# Mutating a helical minibinder against a DUF1795 protein

A phenylalanine on a β-strand marks one side of this site on a DUF1795 domain-containing protein from Halobacteriales. Leucines and a valine surround it, and nearby lie a proline-rich loop and a helix that runs from methionines to charged residues. The binder has 63 residues in three helices. Every structure and outcome here comes from prediction, with nothing measured.

Target: MADPPPPAVPEERLDADGWKCIEDNIEERFRLPTLTVTGRTLVYEDADLRERLRPAVGDTTLRFFFATRLSFSPPLAPGMGPMIRSTVVREAKRAFAADLEARGISNVEQTTRQRMRVESGDRATLLGYRGRYDAEGESMRVEGWLAVWLCDGFRIAGGAYPRSVEGVDTDPGEWRGELLDLIRDVG

Starting binder: MSPDDREIFELFILVIAALQLLIKNGKITEEEAQEALRGFKEKVDRGEVDIEEFRRLLRRLFQ

Co-folded model of the target and the binder:
């Protein structure tokens, strides 16, 4: 049985910047006689940052990035994808917030909604998030992003990073830019 | 996030699968299916559809 195609991600840049793929998950969301809906998700963590900050905050994921390809078999007829876009966004929001909470991030709150053009030229819905993560007596403020766009089915991409870490020199503007660049290159 | 978002997503998937069955059986065209989905979306957006009732009815189609 052939696996559904994964989302395309910038593998060379991820490897060069010390990220590791820690998950490649295939989920058959629906299996109906005339329609199968499958999600395939790649998850990366910033392994170099994890090692560098381990003495300060313990051994935990600090930055992560994921990309999901939501595939429809057979492909949706023209025009159907746009009609369900808002529904996919709402489910992606629910799933992302739940994932942040499962990672131990509390007080998860969507803070922004905007549009972003990805590398393919498609227009994504881009949602900003904030939360908090406590590790070994240290508190970290977390910022996250989630993007959803139509592209042979849907793409869902996002991640999170520390906005502040007590006693550690952080650059949240750089980390935000890096995450958004990764998201833009998902195909 | 409420369970309703997941239920609404599932409902739209069920509707699309049902429309594809009708296309496969020669009962409607692709254009007719797209128009039906558009009308359904408008009714859902206006709150005119009992999501739980309709989802249950469509699930029986694909038992």
């Amino acid at each position: 049985m052939a696996d559904p195609p994964p989302p395309a991600v910038p593998e060379e840049r991820l490897d060069a910047d010390g990220w590791k793929c820690i998950e490649d998950n295939i989920e058959e969301r629906f299996r109906l006689p005339t329609l199968t809906v499958t999600g395939r998700t790649l998850v990366y963590e910033d392994a170099d940052l994890r090692e560098r900050l381990r003495p300060a905050v313990g051994d935990t994921t600090l930055r992560f990035f994921f990309a999901t390809r939501l595939s429809f078999s057979p492909p949706l007829a023209p025009g159907m994808g746009p009609m369900i876009r808002s529904t996919v966004v709402r489910e992606a929001k629910r799933a992302f917030a739940a994932d942040l909470e499962a990672r131990g991030i509390s007080n998860v709150e969507q803070t922004t909604r905007q549009r972003m053009r990805v590398e393919s030229g498609d227009r994504a819905t881009l949602l900003g998030y904030r939360g908090r993560y406590d590790a070994e007596g240290e508190s970290m403020r977390v910022e996250g992003w989630l993007a959803v766009w139509l592209c042979d089915g849907f793409r869902i991409a996002g991640g999170a990073y520390p906005r502040s870490v007590e006693g550690v020199d952080t650059d949240p503007g750089e980390w935000r830019g890096e995450l958004l660049d990764l998201i833009r290159d998902v195909g | 996030m409420s369970p309703d978002d997941r239920e609404i997503f599932e409902l739209f998937i069920l509707v699309i699968a049902a429309l594809q069955l009708l296309i496969k059986n020669g009962k409607i065209t692709e254009e007719e299916a797209q128009e039906a989905l558009r009308g359904f979306k408008e009714k859902v957006d206006r709150g005119e559809v009992d999501i739980e009732e309709f989802r249950r009815l469509l699930r029986r189609l694909f038992q």

The binder's first helix lies across target F30, L32, L35 and I84, while its second covers target M80 and M83. Each variant is compared with its parent, the best design so far. Mutations always refer to the binder.

## I13->Y, I16->D, F62->W

Binder I13 rests on target F30 and V37, I16 on target L35, M80 and I84, and F62 on target L32 and P33. The variant ranks far lower, with no reliable pose. A carboxylate among the nonpolar neighbours of position 16 is a plausible cause, though the enlarged side chains may also contribute.

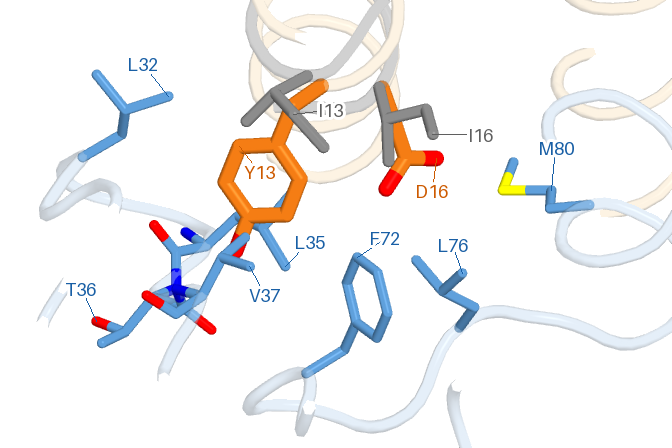
I13->Y and I16->D laid onto the parent's pose near target L35, V37 and M80, with old side chains gray, new ones orange and target residues blue. The close-ups each come from a single predicted structure, whose polar contacts are dashed; the description keeps to bonds found in a majority of the models.

## E10->N, F12->Y, I16->M

In the parent, E10 touches target F30, F12 meets target I84, and I16 sits among target L35, M80 and I84. Predicted binding is much weaker, and the binder has no dependable placement. Methionine keeps position 16 nonpolar, so either its shape matters or the added hydroxyl and the asparagine are costly.

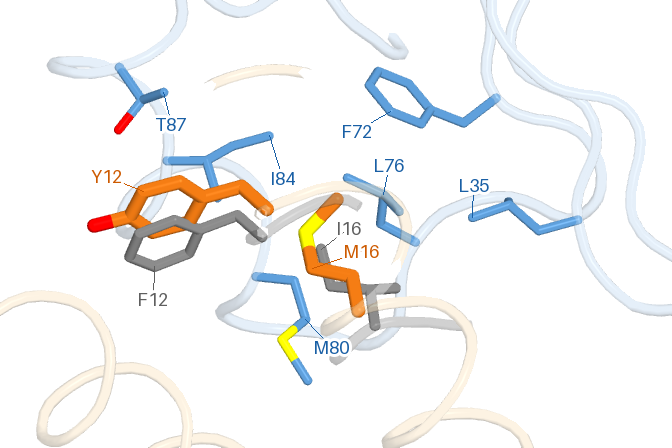
I16->M and F12->Y near target L35, M80, I84 and T87.

## A33->V, L37->M, F62->L

Binder A33 grazes target M80, L37 covers target M80 and M83, and F62 lies against target L32 and P33. The modelled interface deteriorates sharply. V33 gains M80, but M37 keeps only M83 and L62 makes little contact. Binder Q34 also loses its hydrogen bond to the target P78 backbone, and R38 leaves M83, suggesting that the second helix sits less well.

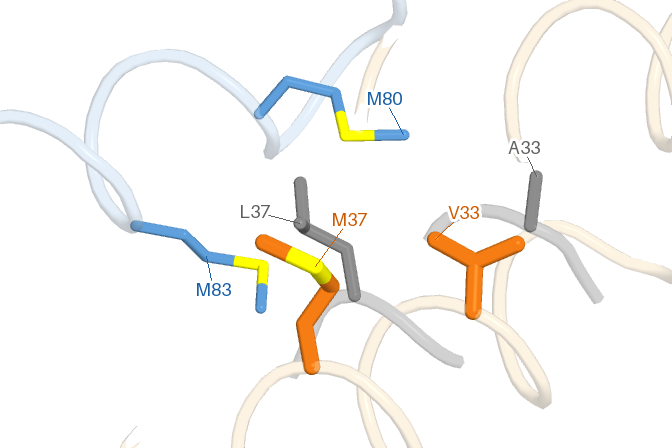
L37->M and A33->V beside target M80 and M83.

## F9->Y, I13->A

The F9 ring contacts target F30, T87 and E91, and I13 contacts target F30 and V37. This pair underperforms badly in silico and yields no trustworthy pose. Alanine probably leaves a gap over the strands, while the tyrosine hydroxyl may lack a partner.

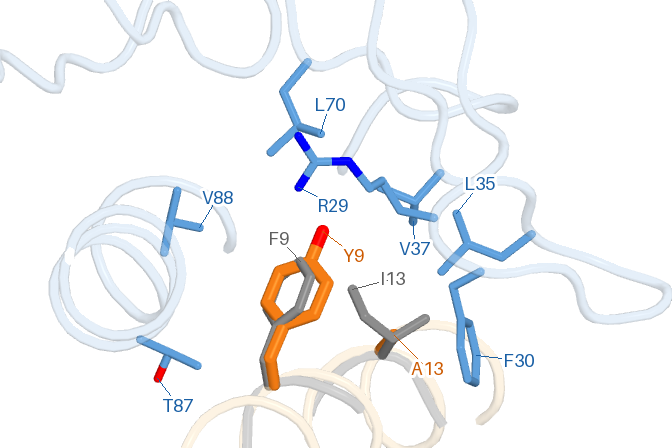
F9->Y and I13->A near target F30, V37, T87 and V88.

## E10->D, Q20->S, K41->G

Binder E10 leans on target F30, Q20 hydrogen-bonds to the target T34 backbone, and K41 lies on target M83. The variant ranks far below the parent, and its pose is uncertain. Serine may be too short to reach the target backbone, and glycine tends to destabilize a helix.

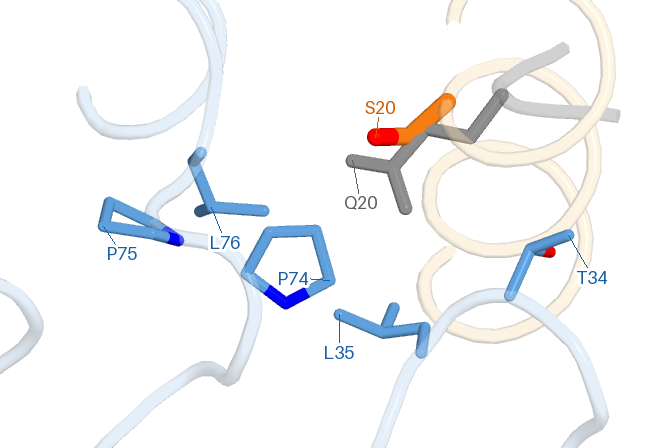
Q20->S laid onto the parent's pose, near target T34, L35 and L76.

## I13->M, E30->N

I13 sits against target F30 and V37, while binder E30 only brushes target A77. The modelled interface improves, and both mutations are carried forward. M13 retains the same partners, and N30 settles against target P78 and hydrogen-bonds to its backbone. Nearby, binder L14 gains target F30 as F9 loses it, and F12 moves from target I84 to T87. A flexible methionine may fit the strands better, and the amide may anchor the second helix, but their effects cannot be separated.

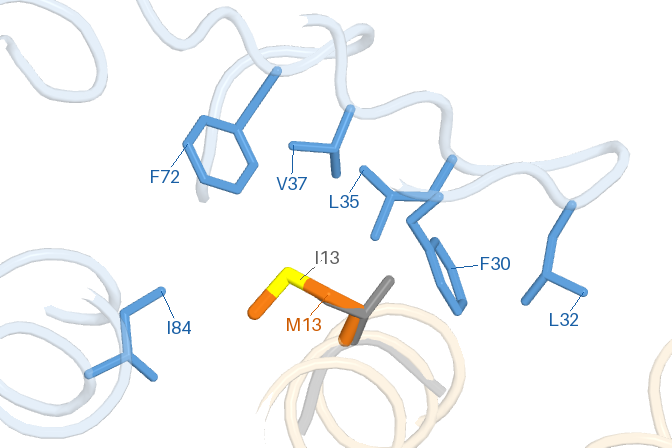
I13->M among target F30, L32, V37 and I84.

## R6->Q, F9->H

R6 forms a salt bridge with target E91, hydrogen-bonds to the target R29 backbone and lies close to the like-charged target R94. F9 rests on target T87 and E91. Predicted binding is far weaker, with no credible pose. The salt bridge is no longer possible, but the smaller, more polar ring at position 9 could explain the result by itself.

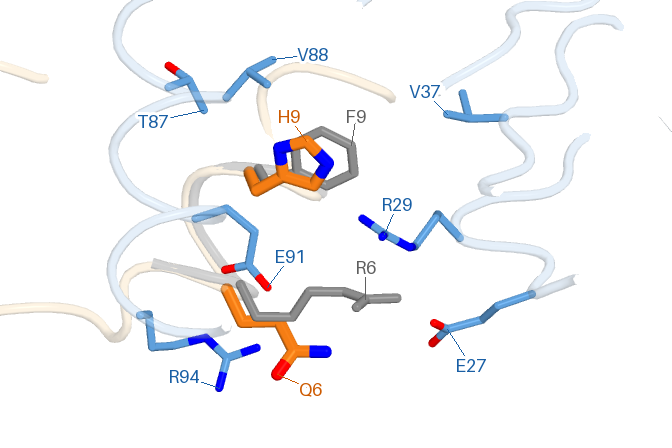
R6->Q and F9->H near target R29, T87, E91 and R94.

## E10->V, M13->F, A17->Y

Binder E10 and M13 both touch target F30, M13 also reaches target V37, and A17 faces target L35. In silico, the variant falls far short of the parent and finds no reliable placement. Two added aromatic rings probably crowd the face where the first helix approaches the strands.

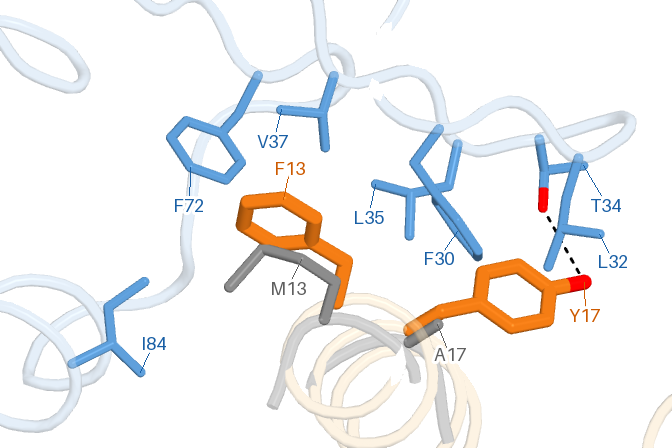
M13->F and A17->Y near target F30, L32, L35 and V37.

## D5->E, L19->R, F62->V

D5 lies against target R90 and R94, L19 against target M80, and F62 against target L32. The variant ranks much lower. V62 keeps its contact, but E5 hardly meets the arginines despite having the same charge as aspartate, and R19 largely leaves M80. Replacing a leucine with a charged group beside that methionine is one likely cost.

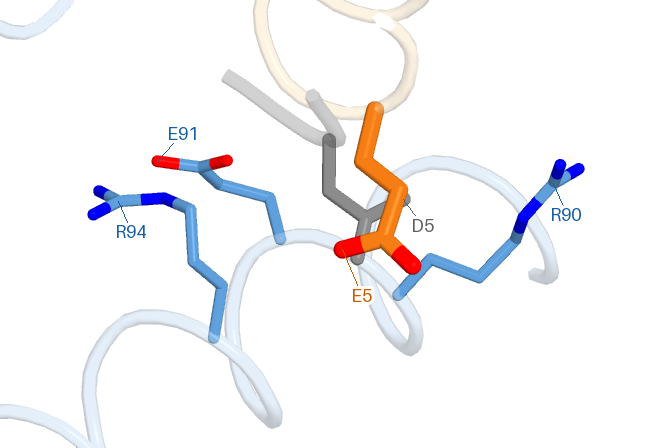
D5->E beside target R90, E91 and R94.

## F9->W, Q34->L, F62->L

F9 contacts target T87 and E91. Binder Q34 hydrogen-bonds to the target P78 backbone and touches target G79 and M83, while F62 meets target L32. The variant outperforms the parent in silico and replaces it, with all three mutations retained.

W9 reaches target R29, V37, V88 and E91 and hydrogen-bonds to the R29 backbone. The indole seems to offer both bulk and a well-placed donor, a combination that tyrosine and histidine may not match. L34 gives up the hydrogen bond and lies on target G79 and M80, and binder I16 and Q20 also gain M80. L62 stays on L32. No single mutation can take the credit, and F62->L has already appeared in a much lower-ranked variant.

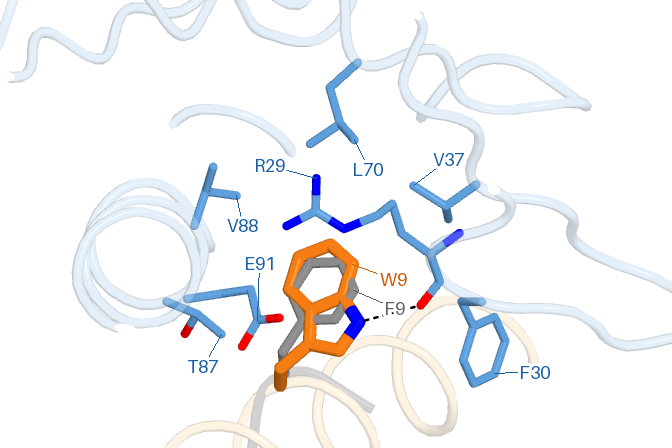
F9->W among target R29, V37, V88 and E91.

## M13->L, L37->H, R38->V

M13 now rests on target F30, binder L37 spans target M80 and M83, and R38 lies along M83. The modelled interface deteriorates greatly. L13 contacts target F30 and V37, and H37 hydrogen-bonds to the M83 backbone, but H37 loses M80 and V38 has no lasting contact. The new bond probably cannot repay the reduced cover over the methionines.

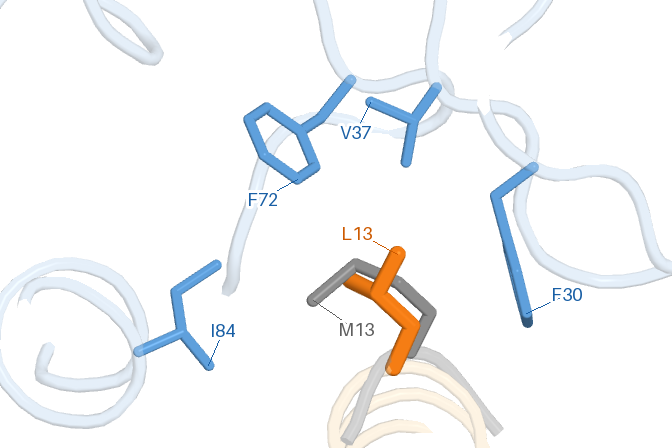
M13->L near target F30, V37, F72 and I84.

## F40->H, K41->I

Binder F40 has no consistent target contact, and K41 skims target M83 and S86. Predicted binding becomes much weaker. I41 does pack against M83, and binder D45 gains a hydrogen bond to S86, but I16 and Q20 both lose target M80. H40 remains off the target, so any harm from it is probably indirect, perhaps through the binder's own packing.

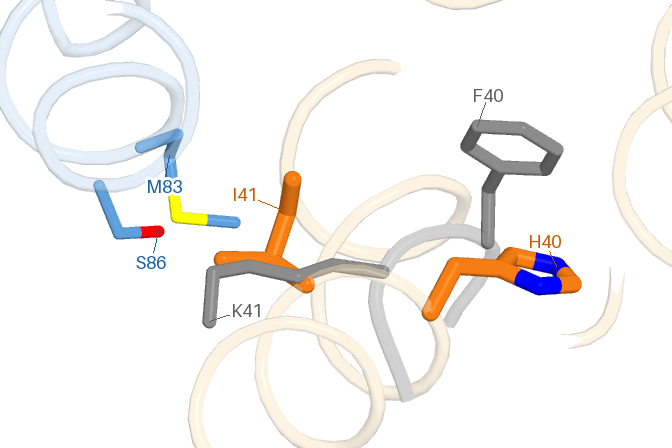
K41->I and F40->H, with target M83 and S86.

## L14->T, Q20->K, L34->R

L14 covers target F30 and L32. Q20 touches target A77 and M80 and hydrogen-bonds to the A77 backbone, and binder L34 lies on target G79 and M80. This combination ranks far lower, without a convincing pose. It shrinks a nonpolar contact on the strands and puts two positive charges beside M80, and either could be disruptive.

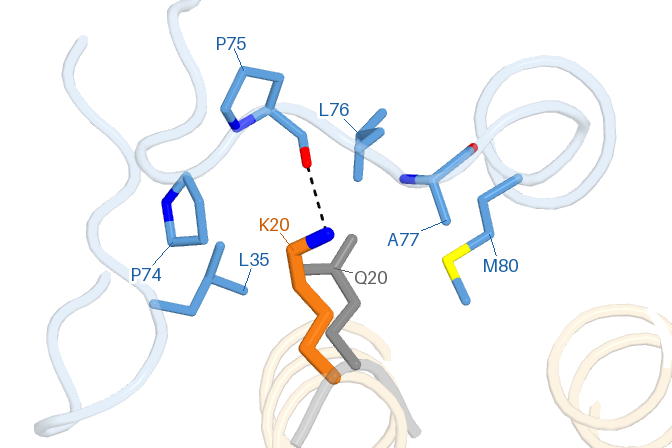
Q20->K near target L76, A77 and M80.

## L34->E, L37->V, R38->P

Binder L34 contacts target G79 and M80, L37 contacts target M80 and M83, and R38 contacts M83. The variant underperforms by a wide margin in silico. E34 keeps only G79, V37 of the binder keeps only M83, and P38 makes no stable contact. Uncovering M80 is a likely cost, and proline may also distort the second helix.

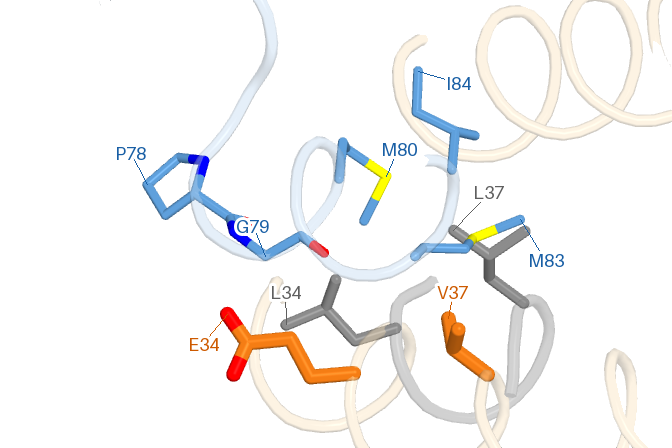
L34->E and L37->V near target G79, M80 and M83.

## M13->W, Q20->L, R59->F

M13 sits on target F30, Q20 hydrogen-bonds to the target A77 backbone, and R59 grazes target F30, R31 and L32. The variant ranks well below the parent, by a large margin. W13 does spread across target F30, V37, F72 and I84, and F59 packs against L32. However, L20 touches target A77 and M80 without the hydrogen bond, and binder R6 loses its salt bridge to target E91. The added bulk may shift the helix at the expense of polar contacts.

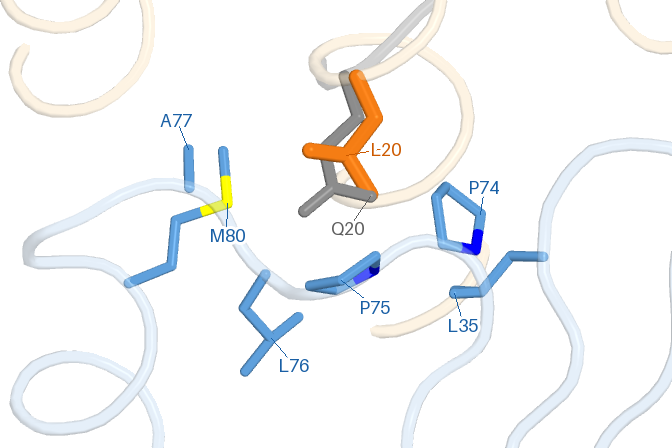
Q20->L near target L76, A77 and M80.

## L19->I, L21->F, L37->F

L19 rests on target M80, L21 brushes target T34, and binder L37 bridges target M80 and M83. Predicted binding is weaker. I19 keeps M80, F21 finds no steady partner, and F37 trades M80 for target I84 while keeping M83. Binder Q20 loses M80 as well, which again suggests that covering this methionine matters.

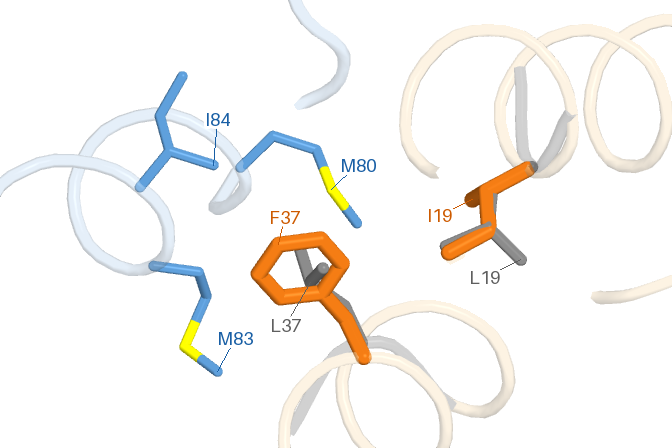
L37->F and L19->I beside target M80, M83 and I84.

## R6->P, E10->D, A17->T

R6 pairs with target E91 and touches target R94, with its charge near both R94 and target R29. E10 grazes target F30, and A17 faces target L35. The variant ranks about level with the parent, which is kept. P6 still touches R94, D10 meets F30, and T17 contacts target L32 and L35. The salt bridge appears dispensable here, perhaps because repulsion from the arginines disappears with it.

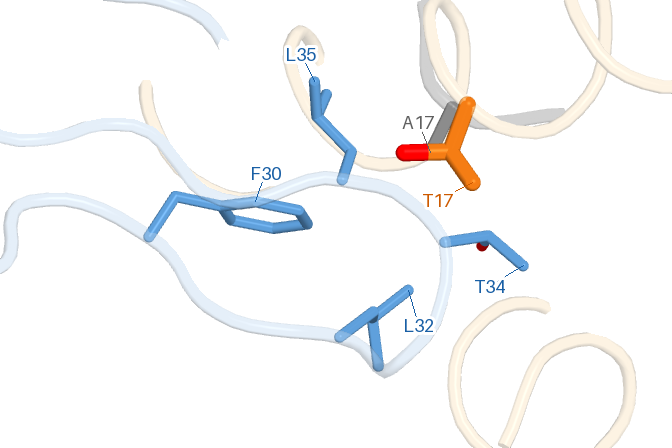
A17->T near target F30, L32, T34 and L35.

## M1->S, F40->H

Neither binder M1 nor F40 holds a steady contact with the target. The modelled interface deteriorates. Both replacements stay off the target too, yet binder D5 and R6 lose target R94, and W9 loses target V88. Direct contacts at the mutated positions do not explain this. Both variants carrying F40->H rank lower, which hints at a structural role for the phenylalanine.

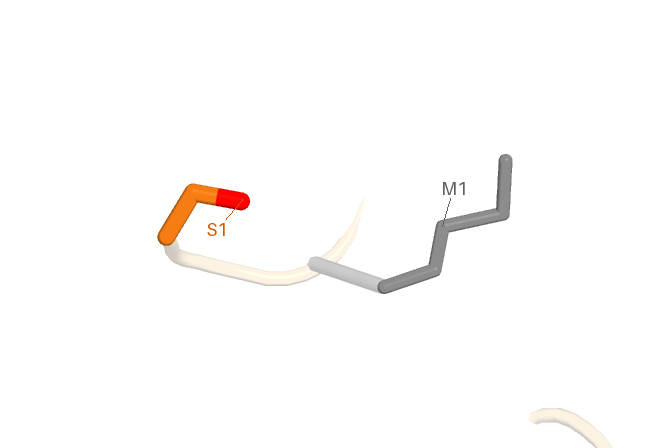
M1->S with the parent laid onto the new pose and no target residue close enough to draw.

## The best design and what the target favors

The best design carries F9->W, I13->M, E30->N, Q34->L and F62->L. It ranks far above the starting binder and has a confidently predicted interface.

Final binder: MSPDDREIWELFMLVIAALQLLIKNGKITNEEALEALRGFKEKVDRGEVDIEEFRRLLRRLLQ

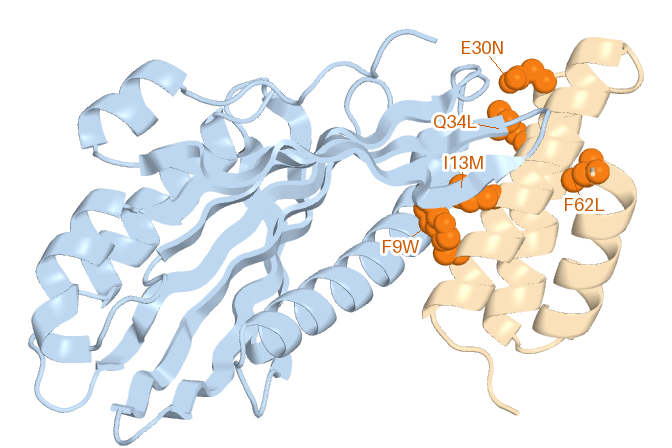
The final complex, with the target pale blue, the binder pale orange and the side chains that differ from the start as orange spheres.

The predictions favor a closely fitted nonpolar face with hydrogen bonds to the target backbone around it, though every variant combines mutations and each preference is therefore an inference. On the first helix, they favor tryptophan at binder position 9, reaching target V37 and V88 and bonding to the R29 backbone. Target F30, L32 and L35 suit methionine at 13, leucine at 14, isoleucine at 16 and a small residue at 17, with L62 adding cover on L32.

Target M80 is best surrounded by binder I16, L19, L34 and L37, and every replacement of L37 accompanies a lower rank. The adjoining loop suits neutral amides, with binder Q20 and N30 bonding to the backbones of target A77 and P78. At the edges, binder R38 covers target M83 and D5 meets target R90 and R94, while positions 6 and 10 tolerate some change.

The models argue against charges beside target M80, aromatic rings at binder positions 13 and 17, glycine or proline in the second helix, and histidine in place of F40. Extra contacts do not ensure stronger predicted binding, especially when M80 is uncovered or a hydrogen bond to the loop is lost.